Mutating an antibody Fv against ribosomal protein uL6

The starting design was an antibody Fv that laid its heavy-chain CDR-H3 loop against a strand of the target, with the light chain resting on a neighbouring stretch. The target was a bacterial protein containing the alpha-beta domain of large ribosomal subunit protein uL6. All structures and outcomes here came from computed predictions, not measurements.

Target sequence: MSKIGKRPIKLVQDVKVAFNNRVLEVKGPKGSLSSRHIGIDLVIDNETLSVIPSNEGSTKTALIGTTWKLINNMIHGVSQGFQKQLNLVGVGF

Starting design: VH: EVKLQESGAELVKPGASVKLSCKASGYTFTDYFIDWVKQRPGQGLEWIGNIDPETGIINYNEKFKNKATLTVDTSSSTAYMQLSSLTSDDSAVYYCARKHRFASYSNGYALDFWGQGTSVTVSS VL: DIVMTQSQKFMSTSVGDRVSITCKASQNVYPNLSWYQQKPGKSPKPLIYWGTKRHTGVPDRFTGSRSGTDFTLTISNVQSEDLADYFCEQSRNQPFTFGAGTKLELK

Predicted complex (target, then binder):
């Protein structure tokens, strides 16, 4: 159970999102990223994205938390980029 | 100015096919799904399906999967719907309407602009 | 399929009244709930998106509200031009579905 996975992700002002056919597309100034999500659902309004359990089956709590973190990273990546994190980690990036 | 210009009224015979068009202008065509909606008198609105001009992916209402065929021509910003094996139940007004592909956009989830409708009459 | 129920097929009103049109979803569809106005011989026009937000150009007398799976379109100070059919739509799960409509009539 991750409290992070329950809090809505704030959509920063230059980031647009689409979730169609289980594919999330995240578009921002630094590019676009996409990912496929099965076993969860997404609720998107004008300012936030929430990861919730799937209506069509049981959803593991860990999947909600993992999905939340991935999407949050995607949003920041297309907005601000990953350049500083790559330099800090130093692992072939 | 946003515009969805639908093709003119059709009078057709049972068993025939008809291809309806919806020409878009005044916006970036590939930013919006094109949805098709059927309206018969007294029966309200039925969603037929939509097509994403950006990817070419089509979503059909199962009820219409063997009746309607959706296509787009992005070079002309035009969506098409072909209706096959027409019967009297297919007599209706058919609308095209647009929906922004990004759900976070200010008009998200809504069919925010509708064409004028195309009347199809299947003679019995 | 998600069923959208508008139990009021007709509503009679007078100019200046306050009316509320209801739409019940068979499961949670928020925020994917829209309201449309349709006058005779015309295409539908958008009124409300995200269940509660007015489209640009829609008068302040139109408000959308939500309680769980129950959605309400309220028209305060009804005007003669508001006499029309009103439809809700869910776009949460395919197939997307509409309510049967509520016709607002003059008494």
């Amino acid at each position: 159970m991750s409290k992070i996975g329950k809090r809505p992700i704030k959509l920063v002002q230059d980031v647009k999102v689409a979730f169609n056919n289980r594919v999330l597309e995240v578009k921002g100034p630094k590019g676009s990223l996409s990912s496929r999500h099965i076993g969860i659902d997404l609720v998107i309004d004008n300012e936030t994205l929430s990861v919730i359990p799937s209506n069509e089956g049981s959803t593991k709590t860990a999947l909600i938390g993992t999905t939340w973190k991935l999407i949050n990273n995607m949003i920041h990546g297309v907005s601000q980029g990953f350049q500083k994190q790559l330099n800090l980690v130093g692992v072939g990036f | 100015e946003v515009k969805l210009q639908e093709s003119g009224a059709e009078l057709v015979k049972p068993g025939a096919s008809v291809k309806l068009s919806c020409k878009a202008s005044g916006y970036t065509f590939t930013d919006y799904f094109i949805d098709w909606v059927k309206q018969r008198p007294g029966q309200g609105l039925e969603w037929i399906g939509n097509i994403d001009p950006e990817t070419g992916i089509i979503n059909y209402n199962e009820k219409f999967k063997n009746k309607a065929t959706l296509t787009v021509d992005t070079s002309s910003s035009t969506a098409y719907m072909q209706l096959s094996s027409l019967t009297s139940d297919d007599s209706a007004v058919y609308y095209c309407a647009r929906k922004h592909r990004f759900a976070s956009y200010s008009n998200g989830y809504a069919l925010d602009f509708w064409g004028q409708g195309t009347s199809v009459t299947v003679s019995s | 399929d998600i069923v959208m129920t508008q139990s009021q097929k007709f509503m009679s009103t007078s100019v200046g009244d306050r009316v509320s049109i209801t739409c019940k979803a068979s499961q949670n569809v928020y925020p994917n709930l829209s309201w449309y106005q349709q006058k005779p011989g015309k295409s539908p026009k958008p009124l409300i998106y995200w269940g509660t937000k007015r489209h640009t150009g829609v008068p302040d007398r139109f408000t959308g509200s939500r309680s769980g799976t129950d959605f309400t379109l309220t028209i305060s100070n009804v005007q003669s031009e508001d006499l029309a059919d009103y439809f809700c739509e869910q776009s949460r799960n395919q197939p997307f579905t509409f309510g049967a409509g509520t016709k607002l009539e003059l008494k």

Numbering ran sequentially along each chain. Heavy residues 101 to 104 formed the centre of the interface, while heavy Phe33 and Asn59 met target Asn20 and Asn21. Each trial began from the best design so far, the reference, and its mutations were kept only if they improved on it.

Trial 1 combined heavy Ala103→Met and light Arg92→Ile. The alanine paired backbones with target Val17 and touched Ile44; the arginine formed a salt bridge with target Asp41 and hydrogen-bonded to Leu42's backbone. The model rated binding less likely. Methionine kept alanine's contacts, but isoleucine lost both polar links, the pose shifted, and hydrogen bonds elsewhere broke. Either mutation could have been responsible.

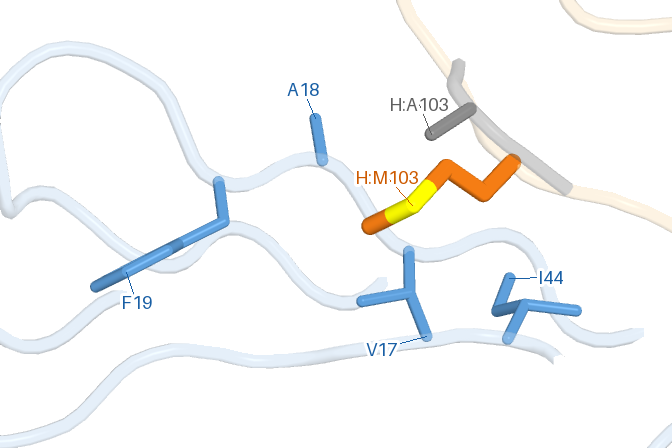
Heavy Ala103→Met, old side chain gray and new orange, near target Val17 and Ile44 in blue. Dashes in these pictures mark polar contacts in a single prediction; only those that persist from model to model count as bonds in the text.

Trial 2 made heavy Phe102→Trp, where the ring lay across target Lys16, Val17, Ala18, Glu25 and Lys27. This variant was more likely to bind, by the model, and became the reference. Tryptophan met the same residues, its broader ring probably covering their nonpolar parts more fully. Nearby packing increased, although heavy Tyr109 lost its hydrogen bond to target Ile44.

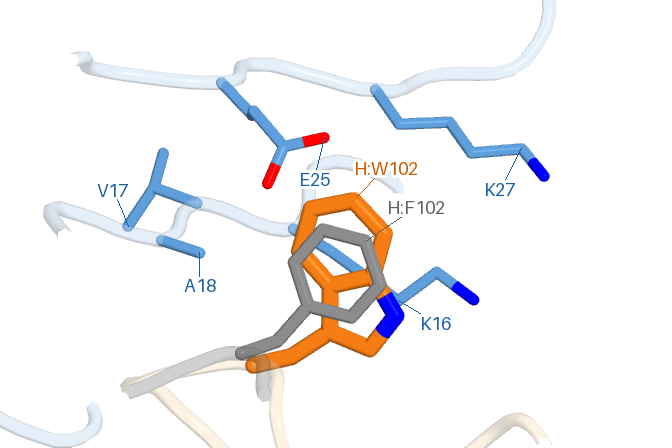
Heavy Phe102→Trp among target Lys16, Ala18, Glu25 and Lys27.

Trial 3 tested heavy Arg101→Lys at a salt bridge with target Glu25. Binding was predicted to be less likely. The bridge survived, suggesting that arginine's reach or its flat guanidinium group mattered beyond charge.

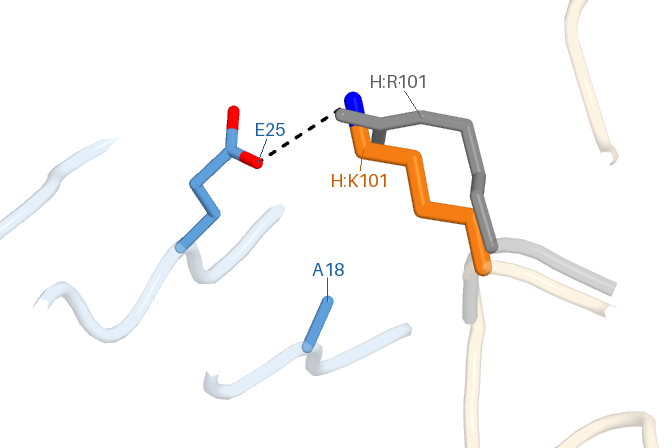
Heavy Arg101→Lys beside target Ala18 and Glu25.

Trial 4 paired heavy Arg101→Ile, at that bridge, with heavy Ser104→Val, where serine then only grazed target Val17 and its surroundings. The model found binding far less likely and could not place the antibody reliably. Lost charge pairing or crowding by the branched valine might have explained it.

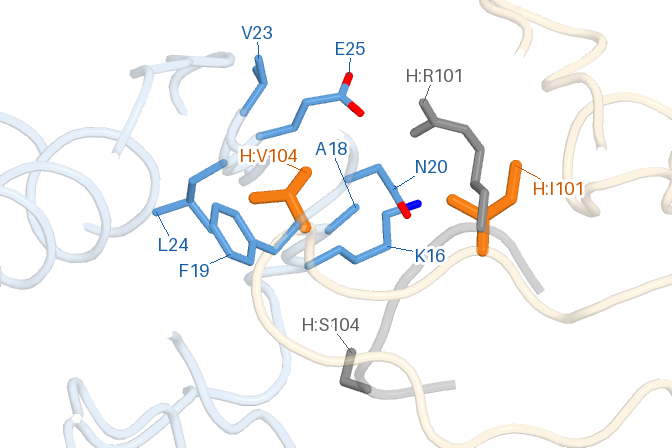
Heavy Ser104→Val and Arg101→Ile overlaid on the earlier pose, near target Lys16 and Glu25.

Trial 5 introduced heavy Ser106→Gly and Tyr109→Lys. The serine had no lasting contact, and the tyrosine brushed target Ala18, Phe19 and Asn20. The predicted likelihood of binding rose, and both mutations entered the reference. Neither new residue made much contact, but heavy Ser104 now paired backbones with target Val17. Perhaps the loop settled better, though neither mutation could be credited alone.

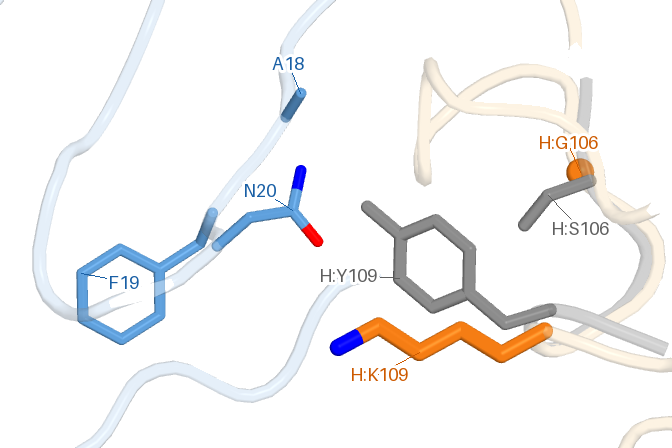
Heavy Tyr109→Lys and Ser106→Gly with target Ala18, Phe19 and Asn20.

Trial 6 made heavy Ile57→Val, at a glancing contact with target Asn21, and heavy Tyr105→Phe, which rested on target Lys16. By the model, binding was about as likely as before, so the reference stayed. Both contacts persisted, suggesting that the removed methyl and hydroxyl contributed little.

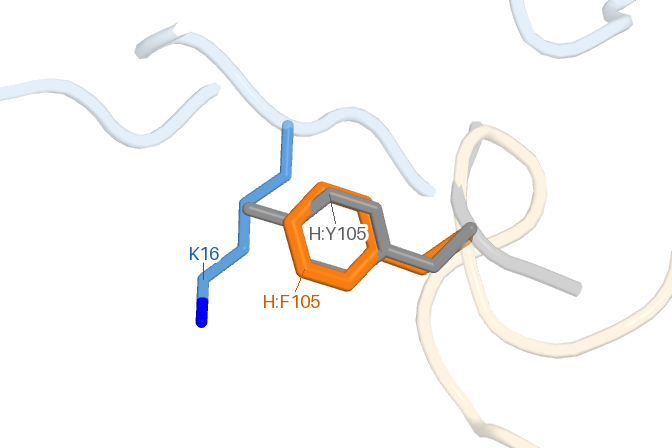
Heavy Tyr105→Phe beside target Lys16.

Trial 7 revisited heavy Arg101→Lys, opposite target Glu25, in the updated loop. The variant was again less likely to bind, by the model. Lysine kept the bridge, but heavy Ser104 lost its backbone pairing, another hint that charge alone was insufficient.

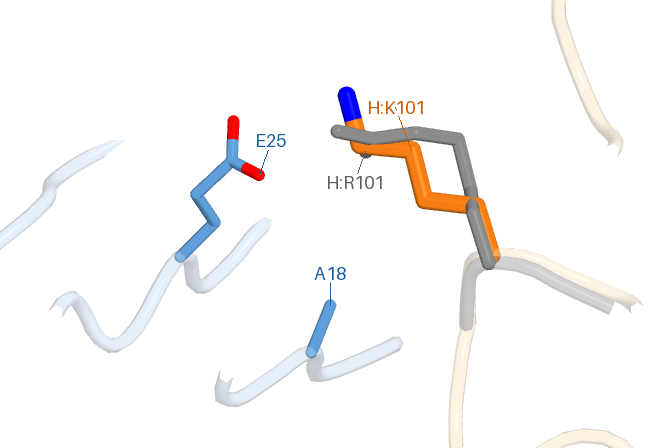
Heavy Arg101→Lys with target Ala18 and Glu25.

Trial 8 combined heavy Arg101→Asn and Ser104→Arg, changing the partners of target Glu25 and Val17, respectively. Predicted binding became far less likely, and no dependable pose emerged. An arginine further along the loop apparently could not replace the original, and may itself have been too bulky.

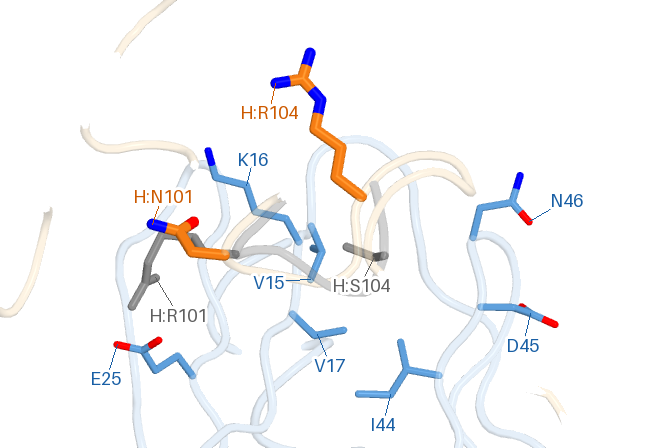
Heavy Ser104→Arg and Arg101→Asn overlaid on the earlier pose, near target Val17 and Glu25.

Trial 9 tried heavy Ile57→Thr at the faint contact with target Asn21. The modelled chance of binding hardly moved, and isoleucine stayed. Threonine made the same marginal contact, as valine had, so this position seemed tolerant.

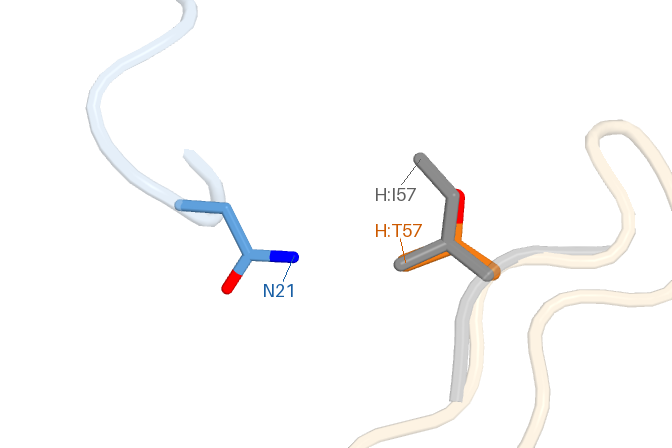
Heavy Ile57→Thr beside target Asn21.

Trial 10 joined heavy Ser104→Phe with heavy Lys109→Ala. The serine bonded to target Val17 through both backbone and hydroxyl; the lysine skimmed target Phe19 and Asn20. The model judged the pair less likely to bind. Phenylalanine leaned on target Leu11, Ile44 and Glu47, alanine made no stable contact, and light Trp50 lost its packing. The added nonpolar contact probably failed to repay the lost hydrogen bonds.

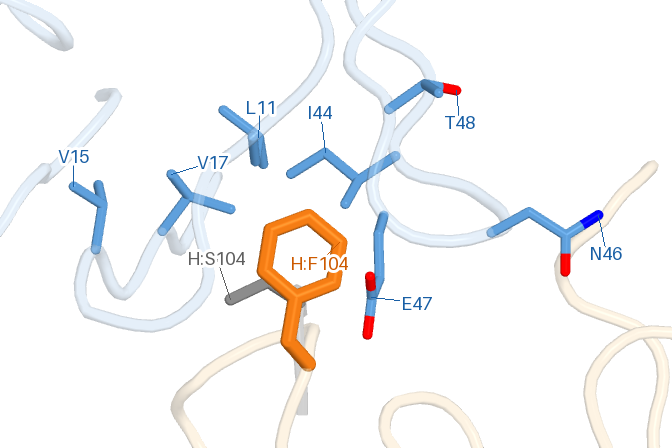
Heavy Ser104→Phe among target Leu11, Val17, Ile44 and Glu47.

Trial 11 made heavy Arg101→Gly and Trp102→Phe, at the bridge to target Glu25 and the adjoining ring contact. Binding was far less likely, by the model, with no trustworthy pose. Phenylalanine had been accommodated at the start, so suspicion fell mainly on losing arginine, although this trial did not isolate it.

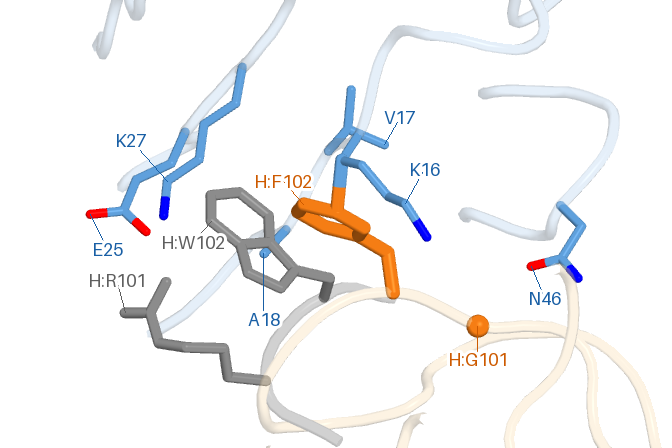
Heavy Trp102→Phe and Arg101→Gly with target Lys16, Glu25 and Lys27.

Trial 12 paired heavy Ser104→Lys, at the hydrogen bonds to target Val17, with light Pro31→Ala, where proline sat against target Val43. The computed likelihood of binding fell. Lysine bonded to the backbone of target Gln13 instead, and alanine lost contact. Light Tyr30 took up packing on target Val43 and Ile52, apparently without making up the loss.

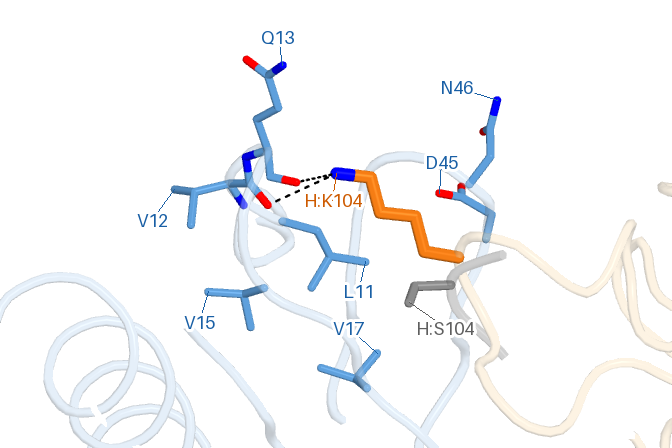
Heavy Ser104→Lys near target Gln13, Val15 and Val17.

Trial 13 changed the same partners of target Val17 and Val43 through heavy Ser104→Tyr and light Pro31→Phe. The model rated this design far less likely to bind. Tyrosine merely grazed target Asn46, and phenylalanine found no steady partner. Both sites seemed poorly suited to large rings.

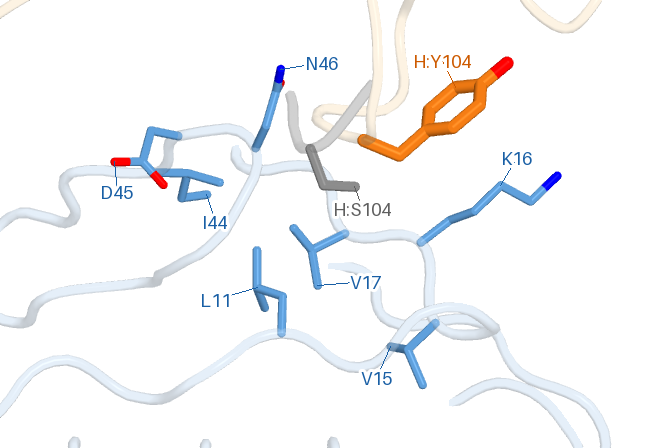
Heavy Ser104→Tyr near target Val17, Asp45 and Asn46.

Trial 14 combined heavy Ile57→Thr, beside target Asn21, with heavy Ser104→Gly, at the bonds to target Val17. Binding came out less likely in the model. Threonine still brushed its neighbour, while glycine lost serine's bonds. Since threonine alone had been neutral, glycine was the probable cause: it lacks the hydroxyl and loosens the backbone.

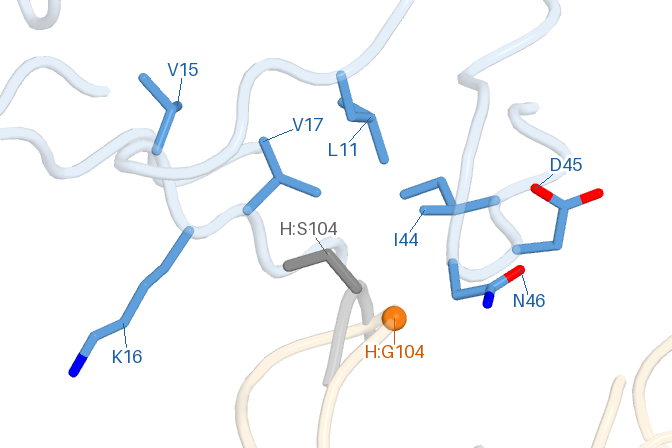
Heavy Ser104→Gly near target Val17, Asp45 and Asn46.

Trial 15 tested heavy Ser104→Gln and light Arg92→Tyr, replacing the residues bonded to target Val17 and to target Asp41 and Leu42, respectively. The result was less likely to bind, by the model. Glutamine bonded to the backbone of target Val15 and Val17, and tyrosine to target Asp41 and Asn55. These links presumably did not compensate for the missing backbone pairing and salt bridge.

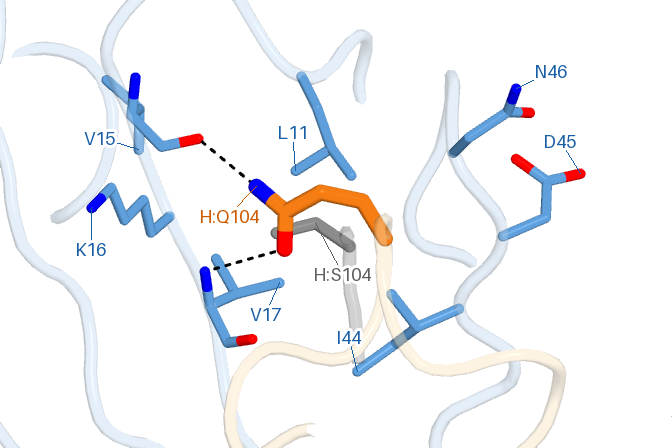
Heavy Ser104→Gln among target Val15, Lys16, Val17 and Asn46.

Trial 16 made heavy Phe33→Leu and Trp102→Gln, whose rings covered target Asn20 and the patch around target Ala18, respectively. Modelled binding became far less likely. Without a reliable pose there were no contacts to inspect, but lost aromatic packing was a plausible cause.

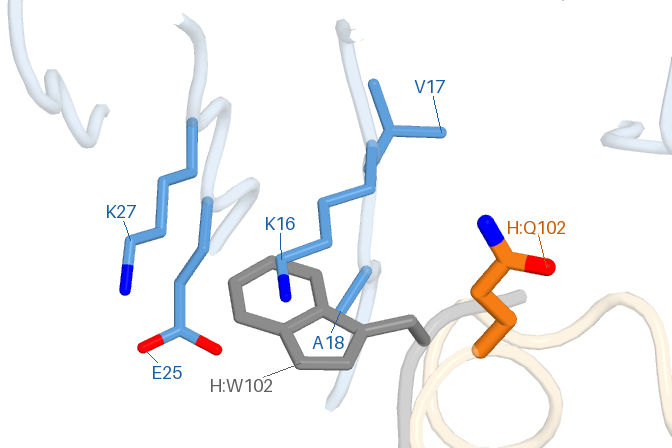
Heavy Trp102→Gln overlaid on the earlier pose, near target Lys16, Ala18 and Lys27.

Trial 17 paired heavy Tyr105→Arg with light Trp50→Phe. The tyrosine lay against target Lys16, and the tryptophan against target Asp45 and Asn46. The model found binding more likely, and both mutations joined the reference. Arginine kept the packing and bonded to the backbone of target Gln13 and Val15, whose carbonyls suit its hydrogen-bond donors. Phenylalanine retained target Asp45, while heavy Ser104 gained a backbone bond to target Asn46. The added bonds probably helped, though the mutations were not tested separately.

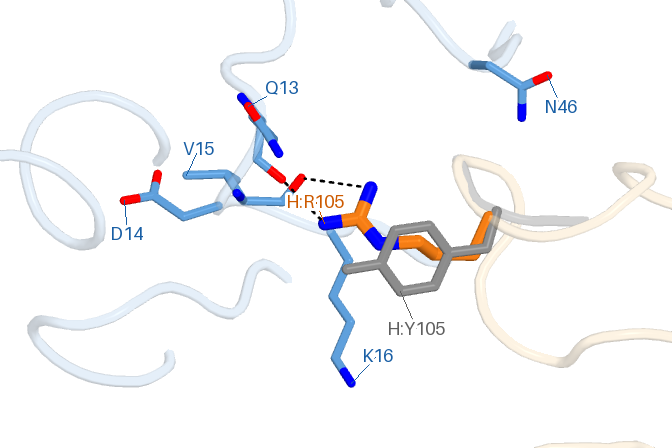
Heavy Tyr105→Arg beside target Gln13, Val15 and Lys16.

Trial 18 tried light Pro31→Tyr at the contact with target Val43. This made binding less likely, by the model. Tyrosine lost the contact and light Tyr30 took it over, as with alanine and phenylalanine earlier. Proline's compact, rigid ring seemed to suit this spot.

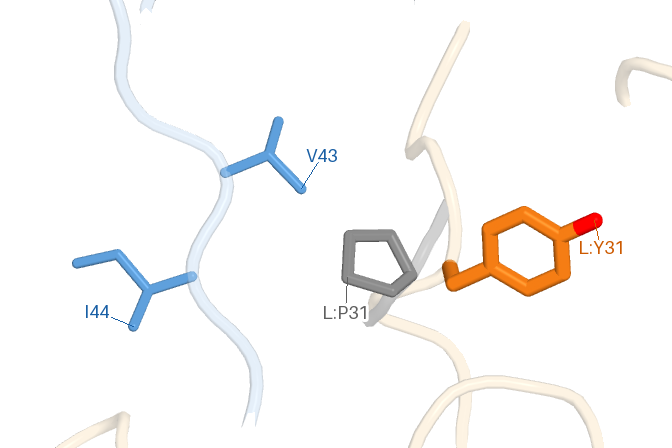
Light Pro31→Tyr near target Val43 and Ile44.

The best design overall came from trial 17. It carried heavy Phe102→Trp, Tyr105→Arg, Ser106→Gly and Tyr109→Lys, plus light Trp50→Phe. By the model, it was far more likely to bind than the start, with a confidently predicted interface.

Final design: VH: EVKLQESGAELVKPGASVKLSCKASGYTFTDYFIDWVKQRPGQGLEWIGNIDPETGIINYNEKFKNKATLTVDTSSSTAYMQLSSLTSDDSAVYYCARKHRWASRGNGKALDFWGQGTSVTVSS VL: DIVMTQSQKFMSTSVGDRVSITCKASQNVYPNLSWYQQKPGKSPKPLIYFGTKRHTGVPDRFTGSRSGTDFTLTISNVQSEDLADYFCEQSRNQPFTFGAGTKLELK

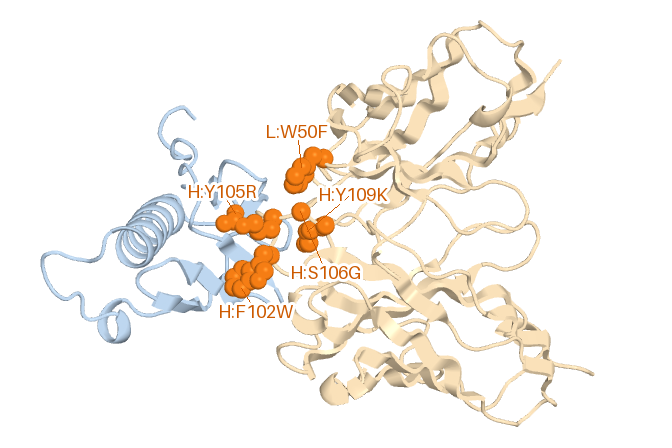
The final complex, target pale blue and binder pale orange, with changed side chains as orange spheres.

Against this target, the predictions favored an interface built around CDR-H3: heavy Arg101 facing target Glu25, a broad aromatic ring at heavy 102, and heavy Ala103 and Ser104 pairing backbones with target Val17. Around that core, they favored keeping light Arg92 on target Asp41, light Pro31 on target Val43, and heavy Phe33 and Asn59 on target Asn20 and Asn21. Heavy Arg105 with light Phe50, and heavy Gly106 with Lys109, were supported only as pairs, while heavy 57 tolerated modest changes.

The predictions disfavored every design that replaced heavy Arg101, even with lysine, or heavy Ser104, whether with something larger or smaller, though the serine was never changed alone. Above all, they argued against trading the salt bridges and backbone pairing for extra side-chain contact.